An arginine stands out on this face of Aspergillus diphosphoinositol-polyphosphate diphosphatase: its charge, its long side chain and its capacity for hydrogen bonds all offer a binder something to hold. This enzyme is the target, and the binder is an 81-residue miniprotein. Every structure and outcome here is computed, not measured.

Target sequence: MTIPLLQQTPNRSHEEQTETDYIKASLVESERVQPGFPPNFGEVVKGVYRSSFPAAYNLRPLKHLGLKTIITLVDEPYTPSHTSFFAEHGIKSIRIPVQANKDPAIKTSPKTINDILEILLNKANHPILIHCNKGKHRTGCVVACFRKLQGWNLDDVTQEYHKYAWPKARPLDLQYIEQFDNTALGDLALASGVKSWRPTGKYTDLEPESHDQSSPGSLTNGSC

Starting binder: QATDLVVHKFRDTEGMLDLMYEGLEKQAEQTIGSVTLALYEDNEYDYVSAKKGDLVYAVIFEPEKEDKAQLVLKVIVEALQ

Predicted structure:
């Protein structure tokens, strides 16, 4: 970047003006973006957060949530910037890949989900961020199973899943969620007091919009 | 994940901009009318905030996208005037 930062030009070409018009439309939509956080970011309960795959530039704001633990549900690697930042700031990175529910012949083992839930139920790991690539489907399944441990009825669990999976739910995710046996961790759930855990509400104003809102622009405005 | 620019618009009443830039050194600053632009950078990204009072547009981009970032910042500065 030179001095000055912003270079002044006298007039715009037709192509430049057309791009400027798309940018203006995208900027009107930008007010719903949670500054510094990854897309599809949300608070599950106090000390437990969910999102899409964080970019390196998201890590400084996420660290200031007081994160102790990050759980990635996918095989996609972190960059050296991520791993150096985690090491420097004492953030424990745990990788537990979850199978996408796209093939009825291949289902994520209950053991895999129960292992993740045990980590979430242990407050010594909090604050935790849990994420996949888009924060929609795999993250949505895990959070839905967590809500079942909290005693949520299926309608409320499903409504939250759809909210973050927008614009498109996976029917096999919904089947998995419905069939998930939440009794295996019953004693641990009771001992943890998870049924009383609530979000602070600090981040609800920044959650994804209804499905009627979409931006055609190329600018990133955060969630879905 | 767009490979293009990231733009966050917000009122920075709680110091979020400082958190986004923690540990980074300001590389440049420019005032255009009522708007203050500040550049920060790390190994992967350039960060430019455009600020009028507590209203902020924080723009994040890879250095090879500087030409598009210039257009985006021009639009932002015009909108803030």
């Amino acid at each position: 970047m030179t001095i000055p930062l912003l270079q002044q030009t006298p007039n715009r070409s037709h192509e430049e003006q057309t791009e400027t018009d798309y940018i203006k439309a995208s900027l009107v939509e930008s007010e719903r973006v949670q500054p510094g956080f990854p897309p599809n970011f949300g608070e599950v309960v106090k000390g437990v957060y969910r999102s899409s795959f964080p970019a390196a530039y998201n890590l400084r704001p996420l660290k200031h949530l007081g994160l102790k633990t990050i759980i990635t549900l996918v095989d996609e690697p972190y960059t050296p910037s991520h791993t150096s930042f985690f090491a420097e700031h004492g953030i424990k990175s745990i990788r537990i890949p979850v199978q996408a529910n796209k093939d009825p012949a291949i289902k994520t083992s209950p053991k895999t989900i129960n292992d993740i839930l045990e980590i979430l139920l242990n407050k010594a790991n909090h604050p935790i961020l849990i994420h996949c690539n888009k924060g929609k489907h795999r993250t949505g399944c895990v959070v839905a199973c967590f809500r079942k441990l909290q005693g949520w009825n299926l309608d409320d669990v499903t409504q939250e899943y759809h909210k973050y999976a927008w614009p498109k739910a996976r029917p096999l995710d919904l089947q998995y969620i419905e069939q998930f046996d939440n009794t295996a961790l019953g004693d641990l759930a009771l001992a943890s007091g998870v049924k009383s855990w609530r979000p602070t509400g600090k981040y609800t104003d920044l959650e994804p919009e209804s499905h009627d809102q979409s931006s055609p622009g190329s600018l990133t405005n955060g969630s879905c | 994940q767009a490979t293009d620019l990231v733009v966050h618009k917000f009122r920075d009443t709680e110091g979020m901009l400082d958190l986004m830039y923690e540990g980074l050194e300001k590389q440049a600053e420019q005032t255009i009318g009522s708007v203050t632009l500040a550049l920060y950078e790390d190994n992967e990204y350039d960060y430019v905030s455009a600020k009028k009072g507590d209203l902020v547009y924080a723009v994040i981009f890879e250095p090879e996208k500087e030409d598009k970032a210039q257009l985006v910042l021009k639009v932002i500065v015009e909108a803030l005037q």

Each step makes replacements in the running best, initially the starting binder, and is judged against it. Residues belong to the binder unless marked as the target's.

Q: H8, on the first strand, rests against target V33 and P35. What is the predicted binding consequence of H8F?

A: Essentially unaltered binding, so H8 stays. The phenylalanine meets target R32, P35, G36 and Y57, while the salt bridge to target E31 passes from K9 to R11. Gains and losses may cancel.

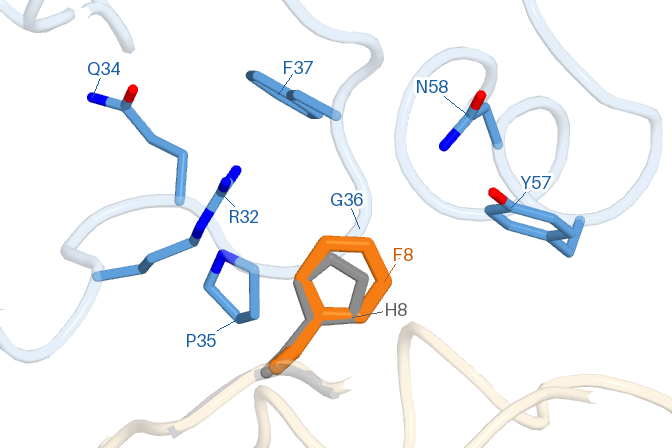
H8F, old side chain gray and new orange, with target residues including P35, G36 and Y57 in blue. The close-ups each come from a single predicted structure, whose polar contacts are dashed; the text counts only contacts that most of the models share.

Q: Loop residue T3 has no steady target contact. Should I expect T3D to boost binding?

A: No, expect little change, and T3 stays. The aspartate also finds no partner, which probably explains the indifference.

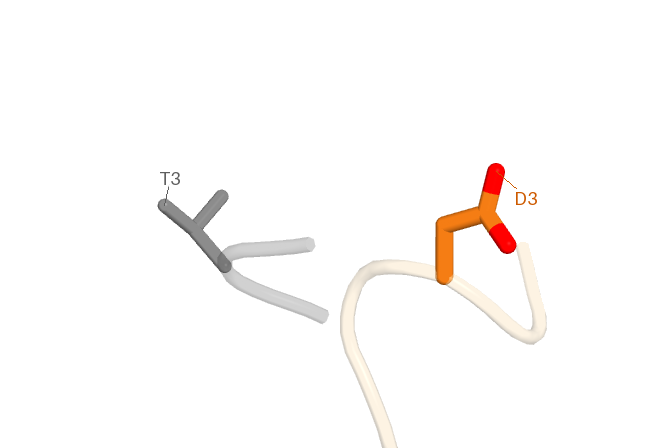
T3D, with the old binder laid onto the new pose and no target residue near enough to draw.

Q: Strand residue A28 contacts target L5; on the second helix, L73 grazes target L6 and E78 pairs with target R12. Is A28E+L73I+E78A bad news for predicted binding?

A: Yes, it's bad news, and the set is dropped. A78 loses the salt bridge, E28 only brushes target T2 and I3, and I73 skims target L5. A charge may suit the target's greasy N-terminal stretch poorly, though no replacement is isolated.

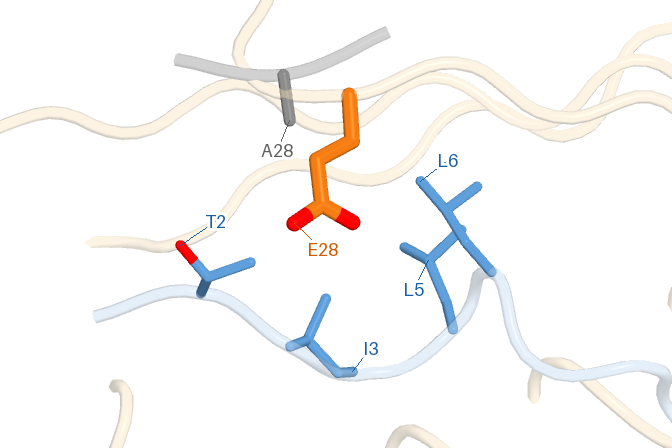
A28E beside target T2, I3, L5 and L6.

Q: In the loops, D4 has no steady partner and L24 leans on target R60; helical L71 meets target E16, E19 and I23. How does D4F+L24F+L71F affect predicted binding?

A: It reduces it, and the running best stands. No reliable binding arrangement emerges, so contacts cannot explain the decline.

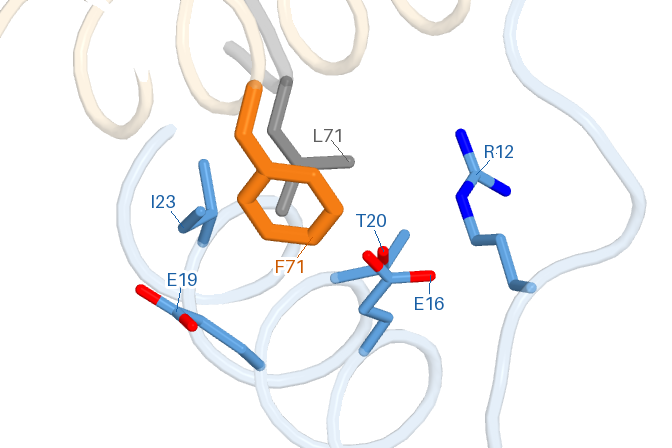
L71F with target R12, E16, E19, T20 and I23.

Q: Loop residue E22 hydrogen-bonds to target H64; on the strands, L37 contacts target L6 and F61 has no steady partner. Should I expect a boost from E22D+L37M+F61L?

A: No, expect much the same binding, and nothing is kept. D22 makes a backbone hydrogen bond with target R60 and M37 meets target L5. D42 and Y47 lose their bonds to that arginine, perhaps offsetting the gains.

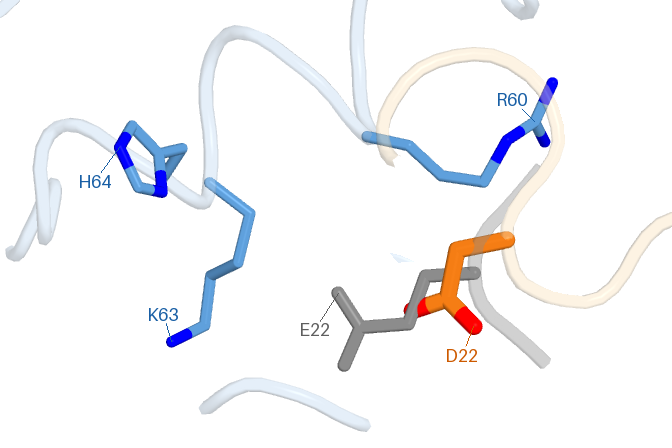
E22D near target R60, K63 and H64.

Q: E78 forms a salt bridge from the second helix to target R12. Is E78Q bad news for predicted binding?

A: No, neither good nor bad, and E78 stays. The bridge goes, while K74 gains a hydrogen bond to the backbone of target T9. The bridge seems dispensable, so its loss alone is unlikely to explain the decline with A28E+L73I+E78A.

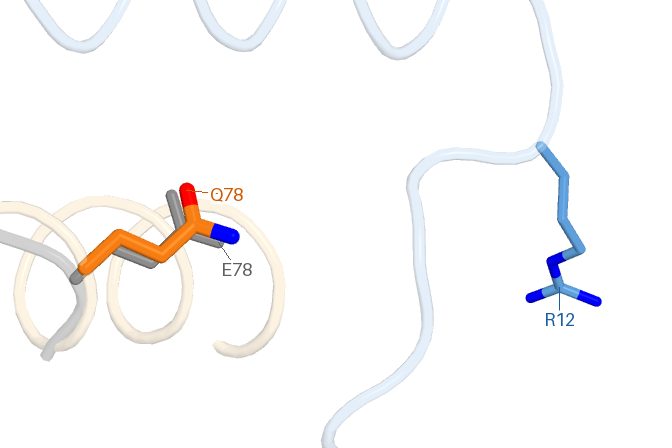
E78Q and target R12.

Q: Terminal Q1 grazes target K134, T3 lacks a partner, and H8 touches target V33 and P35. What does Q1G+T3D+H8F do to predicted binding?

A: It enhances it, and this becomes the running best. F8 lies against target P35, G36 and Y57, a plausible home for a nonpolar ring, while G1 and D3 make no steady contact. Since H8F and T3D are each neutral alone, the gain presumably needs Q1G or the combination.

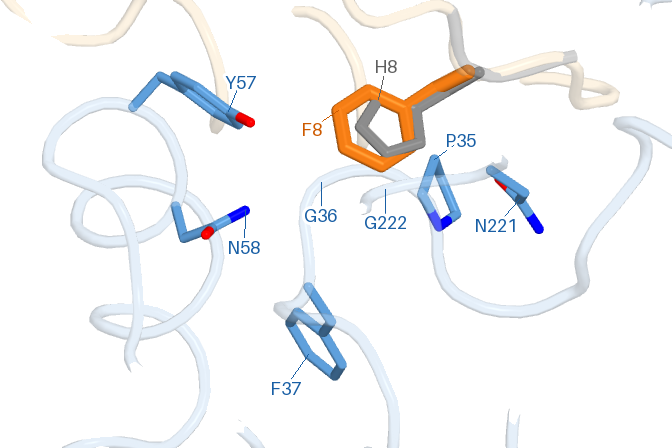
H8F among target residues including P35, G36, F37, Y57 and N58.

Q: Y21, on the first helix, only brushes target R60. Should I expect Y21V to boost binding?

A: Yes, a boost is likely, and V21 is carried forward. The valine touches that arginine just as lightly. Elsewhere L37 gains target L5 and other contacts lapse, so the interface offers no clear explanation.

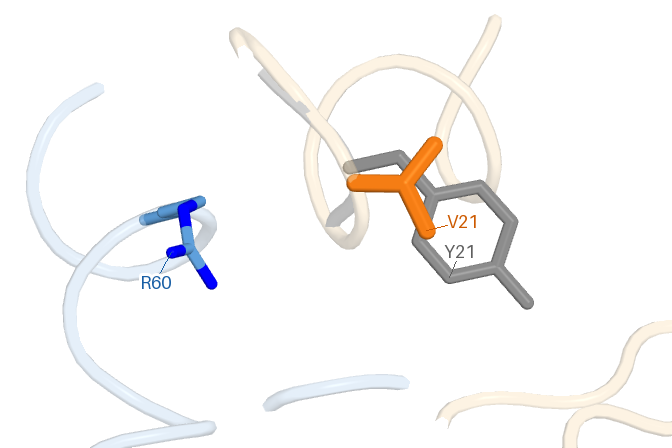
Y21V beside target R60.

Q: Strand residue K9 forms a salt bridge with target E31, loop residue D42 forms one with target R60, and helical K68 grazes target E19. Is K9E+D42N+K68L bad news for predicted binding?

A: Yes, very bad news, and the set is discarded. The model cannot place the binder reliably. Plausibly E9 repels target E31 while neutral N42 gives up the attraction to target R60, but their shares are unknown.

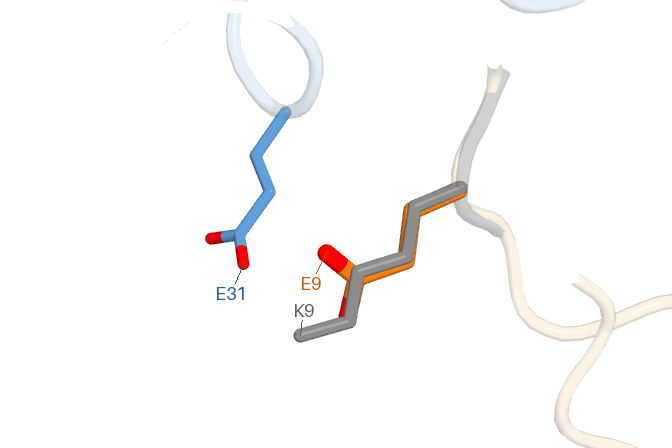
K9E near target E31, with the variant laid onto the earlier design's pose.

Q: Strand residue A38 skims target L5, while A69 and A79 on the second helix have no steady contacts. What is the predicted consequence of A38D+A69K+A79E?

A: Enhanced binding, and all three join the running best. D38 still skims target L5, K69 stays free, and E79 lightly touches target K24 and L27. Attraction to that lysine may help, as may V7 reaching target S30, but such light contacts settle little.

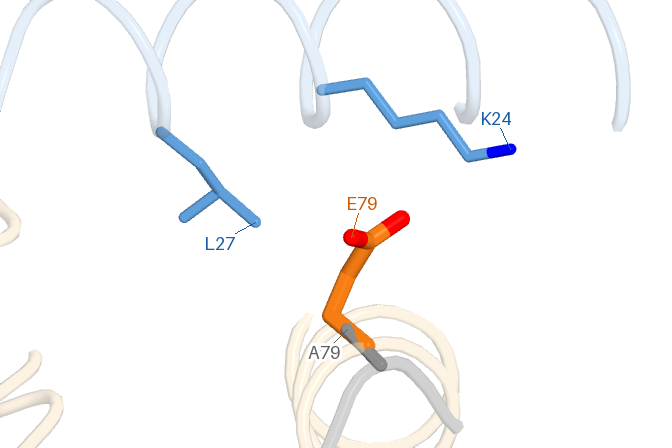
A79E with target K24 and L27.

Q: Loop residue L5 now contacts target I23 and S26, and K9 pairs with target E31. Helical K74 hydrogen-bonds to target T9, close to the like charge of target R12. Should I expect L5G+K9I+K74D to boost binding?

A: No, expect a steep decline, and the set is dropped. The binder shifts: G5 loses contact, I9 meets target L27, and D74 only brushes target L6, Q7 and R12. Lost packing and polar bonds probably outweigh any relief of repulsion.

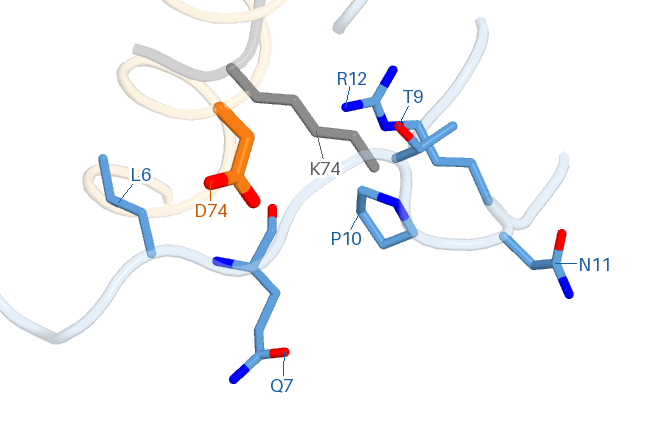
K74D near target residues including L6, Q7, T9 and R12.

Q: Strand residue F10 rests on target P35; on the second helix, V72 meets target I23 and L73 grazes target L5 and L6. Is F10P+V72I+L73I bad news for predicted binding?

A: Yes, very bad, and none is kept. I72 holds target I23, but P10 and I73 have no steady contact, and M16 and M20 also leave target P35. Proline is the natural suspect, since it removes an aromatic ring and can disrupt a strand, though it is not tested alone.

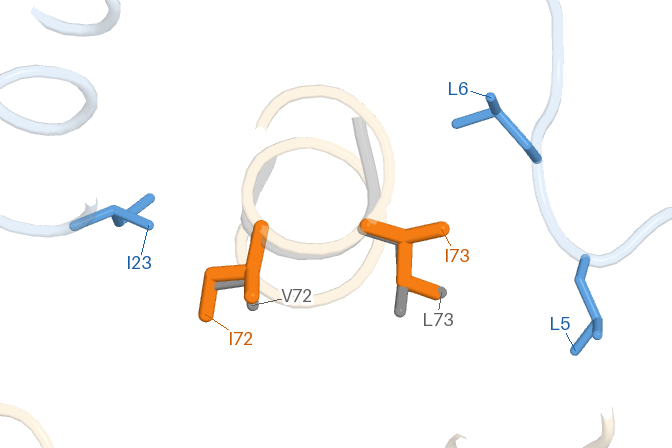
V72I+L73I with target L5, L6 and I23.

Q: L5 contacts target I23 and S26. On the strands, Q30 lies against target P4 and L6 and hydrogen-bonds to the backbone of target L5 and L6, while L37 touches target L6. How does L5G+Q30N+L37I affect predicted binding?

A: It reduces it, so the running best stands. The pose moves, G5 loses contact, and N30 and I37 both meet target I3. Asparagine may be too short for glutamine's backbone bonds, although the glycine could also be responsible.

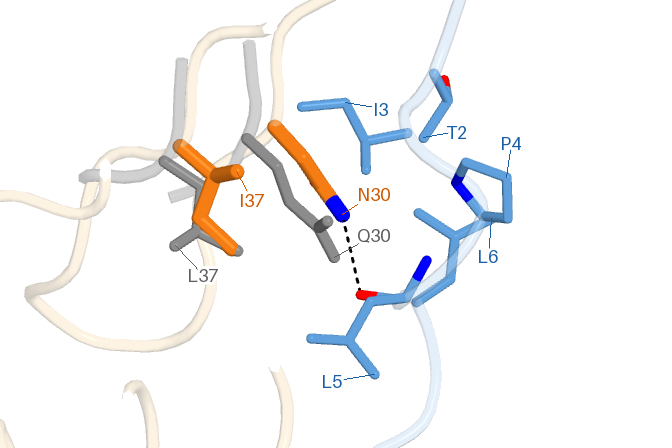
Q30N+L37I along target T2 through L6.

Q: E22 now makes a backbone hydrogen bond with target R60 and a salt bridge with target K63. Strand residue Y47 contacts target Y57 and hydrogen-bonds to target R60, and helical I76 meets target L27. Should I expect a boost from E22M+Y47Q+I76L?

A: No, expect far weaker binding, and the set is rejected. L76 keeps target L27, but M22 merely grazes target R60 and H64, and Q47 has no steady partner. Thinning the polar network around the arginine is the likely cost.

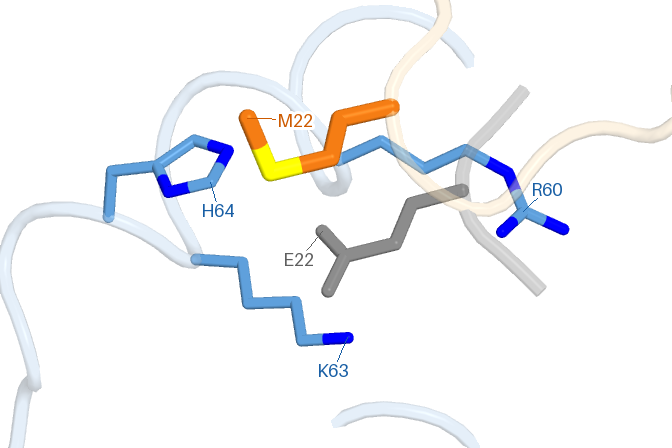
E22M beside target R60, K63 and H64.

Q: I32, on the second strand, sits against target L6. Is I32H bad news for predicted binding?

A: No, neither good nor bad, and I32 stays. Histidine covers the same leucine, suggesting that this contact tolerates a more polar side chain.

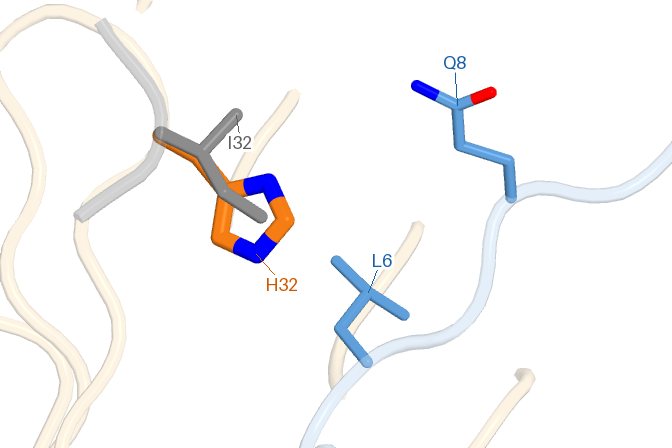
I32H with target L6 and Q8.

Q: L5 reaches from its loop to target I23 and S26. What is the predicted consequence of L5F?

A: Reduced binding, so leucine remains. F5 keeps the same partners, but K9 trades its salt bridge with target E31 for backbone bonds to target S30 and R32, and M16 loses target P61. The bulkier ring may nudge the first strand into a poorer fit.

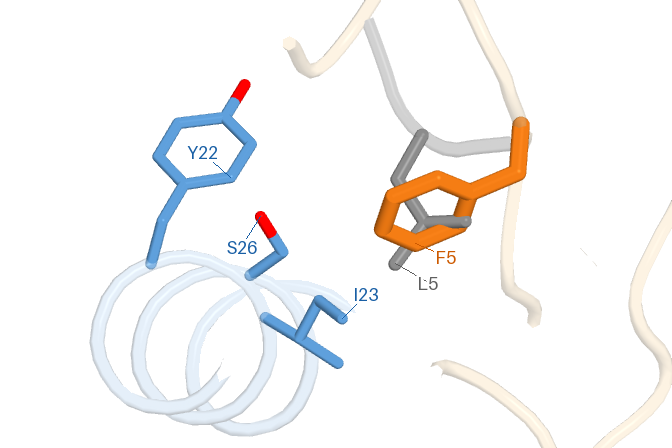
L5F near target Y22, I23 and S26.

Q: Helical M20 contacts target P35 and G36 and makes a backbone hydrogen bond with target R60. L24 leans on that arginine, and L71 meets target E16, E19 and I23. Should I expect M20F+L24I+L71W to boost binding?

A: No, expect a large decline, and nothing is carried forward. I24 and W71 keep their partners, while F20 lies against target G36 and P61, and M16 loses target P35 and P61. Rigid rings may crowd places that suit more pliable chains, but the cause is not isolated.

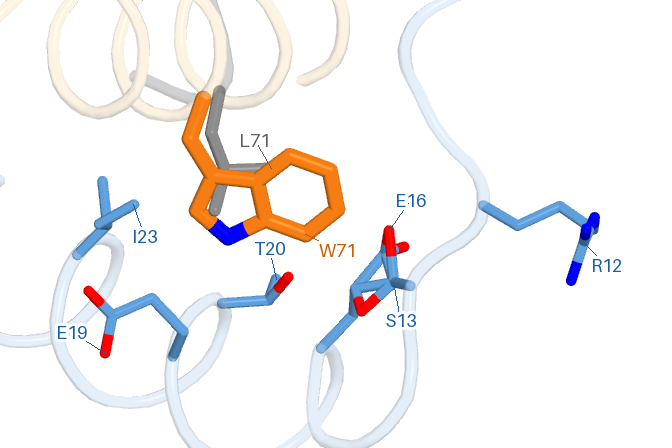
L71W among target R12, S13, E16, E19, T20 and I23.

Q: Strand residue V6 touches target Y57, loop residue E14 grazes target K202, and L71 meets target E16, E19 and I23. Is V6A+E14L+L71I bad news for predicted binding?

A: Yes, very bad news, and the set is dropped. A6 still reaches target Y57, L14 has no steady contact, and I71 meets target E19, T20 and I23, while I76 loses target L27. Alanine's smaller surface and isoleucine's branching within a helix could both contribute.

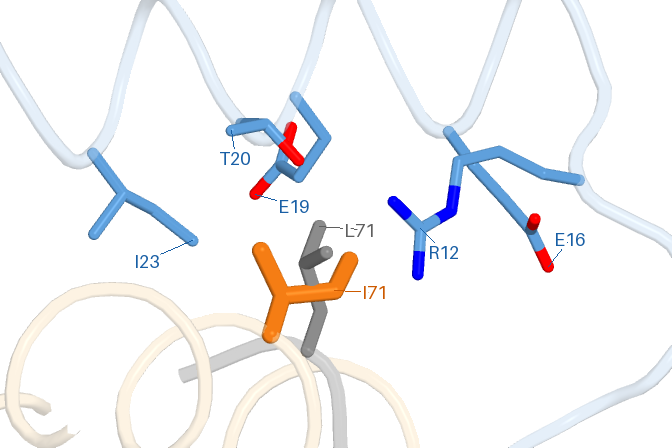
L71I with target R12, E16, E19, T20 and I23.

The overall best carries Q1G+T3D+H8F+Y21V+A38D+A69K+A79E. It is predicted to bind far better than the start, with a confidently modelled interface.

Final binder: GADDLVVFKFRDTEGMLDLMVEGLEKQAEQTIGSVTLDLYEDNEYDYVSAKKGDLVYAVIFEPEKEDKKQLVLKVIVEELQ

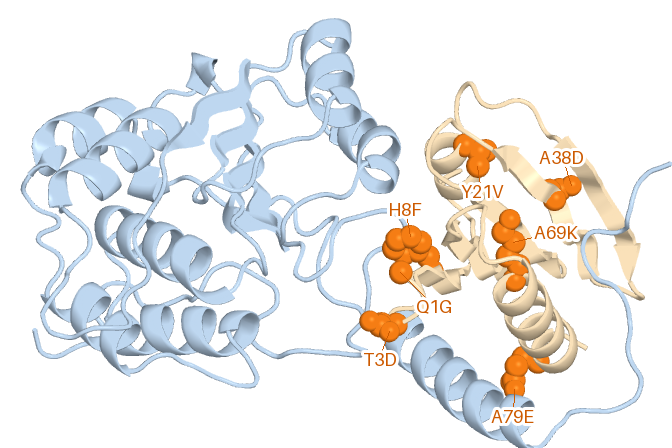
The final complex, target pale blue and binder pale orange, with side chains that differ from the start as orange spheres.

The predictions favor a broad nonpolar surface held in place by polar bonds. Around target R60, they favor acidic D42, the hydroxyl-bearing ring of Y47, and acidic E22, which also pairs with target K63. Target P35 takes aromatic F8 and F10 alongside flexible M16 and M20. Target Y57 takes V6, Y45, Y47 and I60, and target E31 is matched by positive K9. The target helix bearing I23 and L27 suits aliphatic L5, V7, L71, V72, V75 and I76. Along the target's N-terminal stretch, Q30, Q70 and K74 supply hydrogen bonds, with nonpolar L37 and V77 nearby.

The computed gains come largely from steps that alter the fringe of this interface while preserving its center, and positions 32 and 78 tolerate the single replacements tried. The predictions argue against phenylalanine at position 5. Less certainly, because these replacements come in groups, they also argue against glycine there, proline in the first strand, shrinking V6 or Q30, rings in place of M20 or L71, isoleucine at 71, and removing the polar partners of target T9, E31 and R60.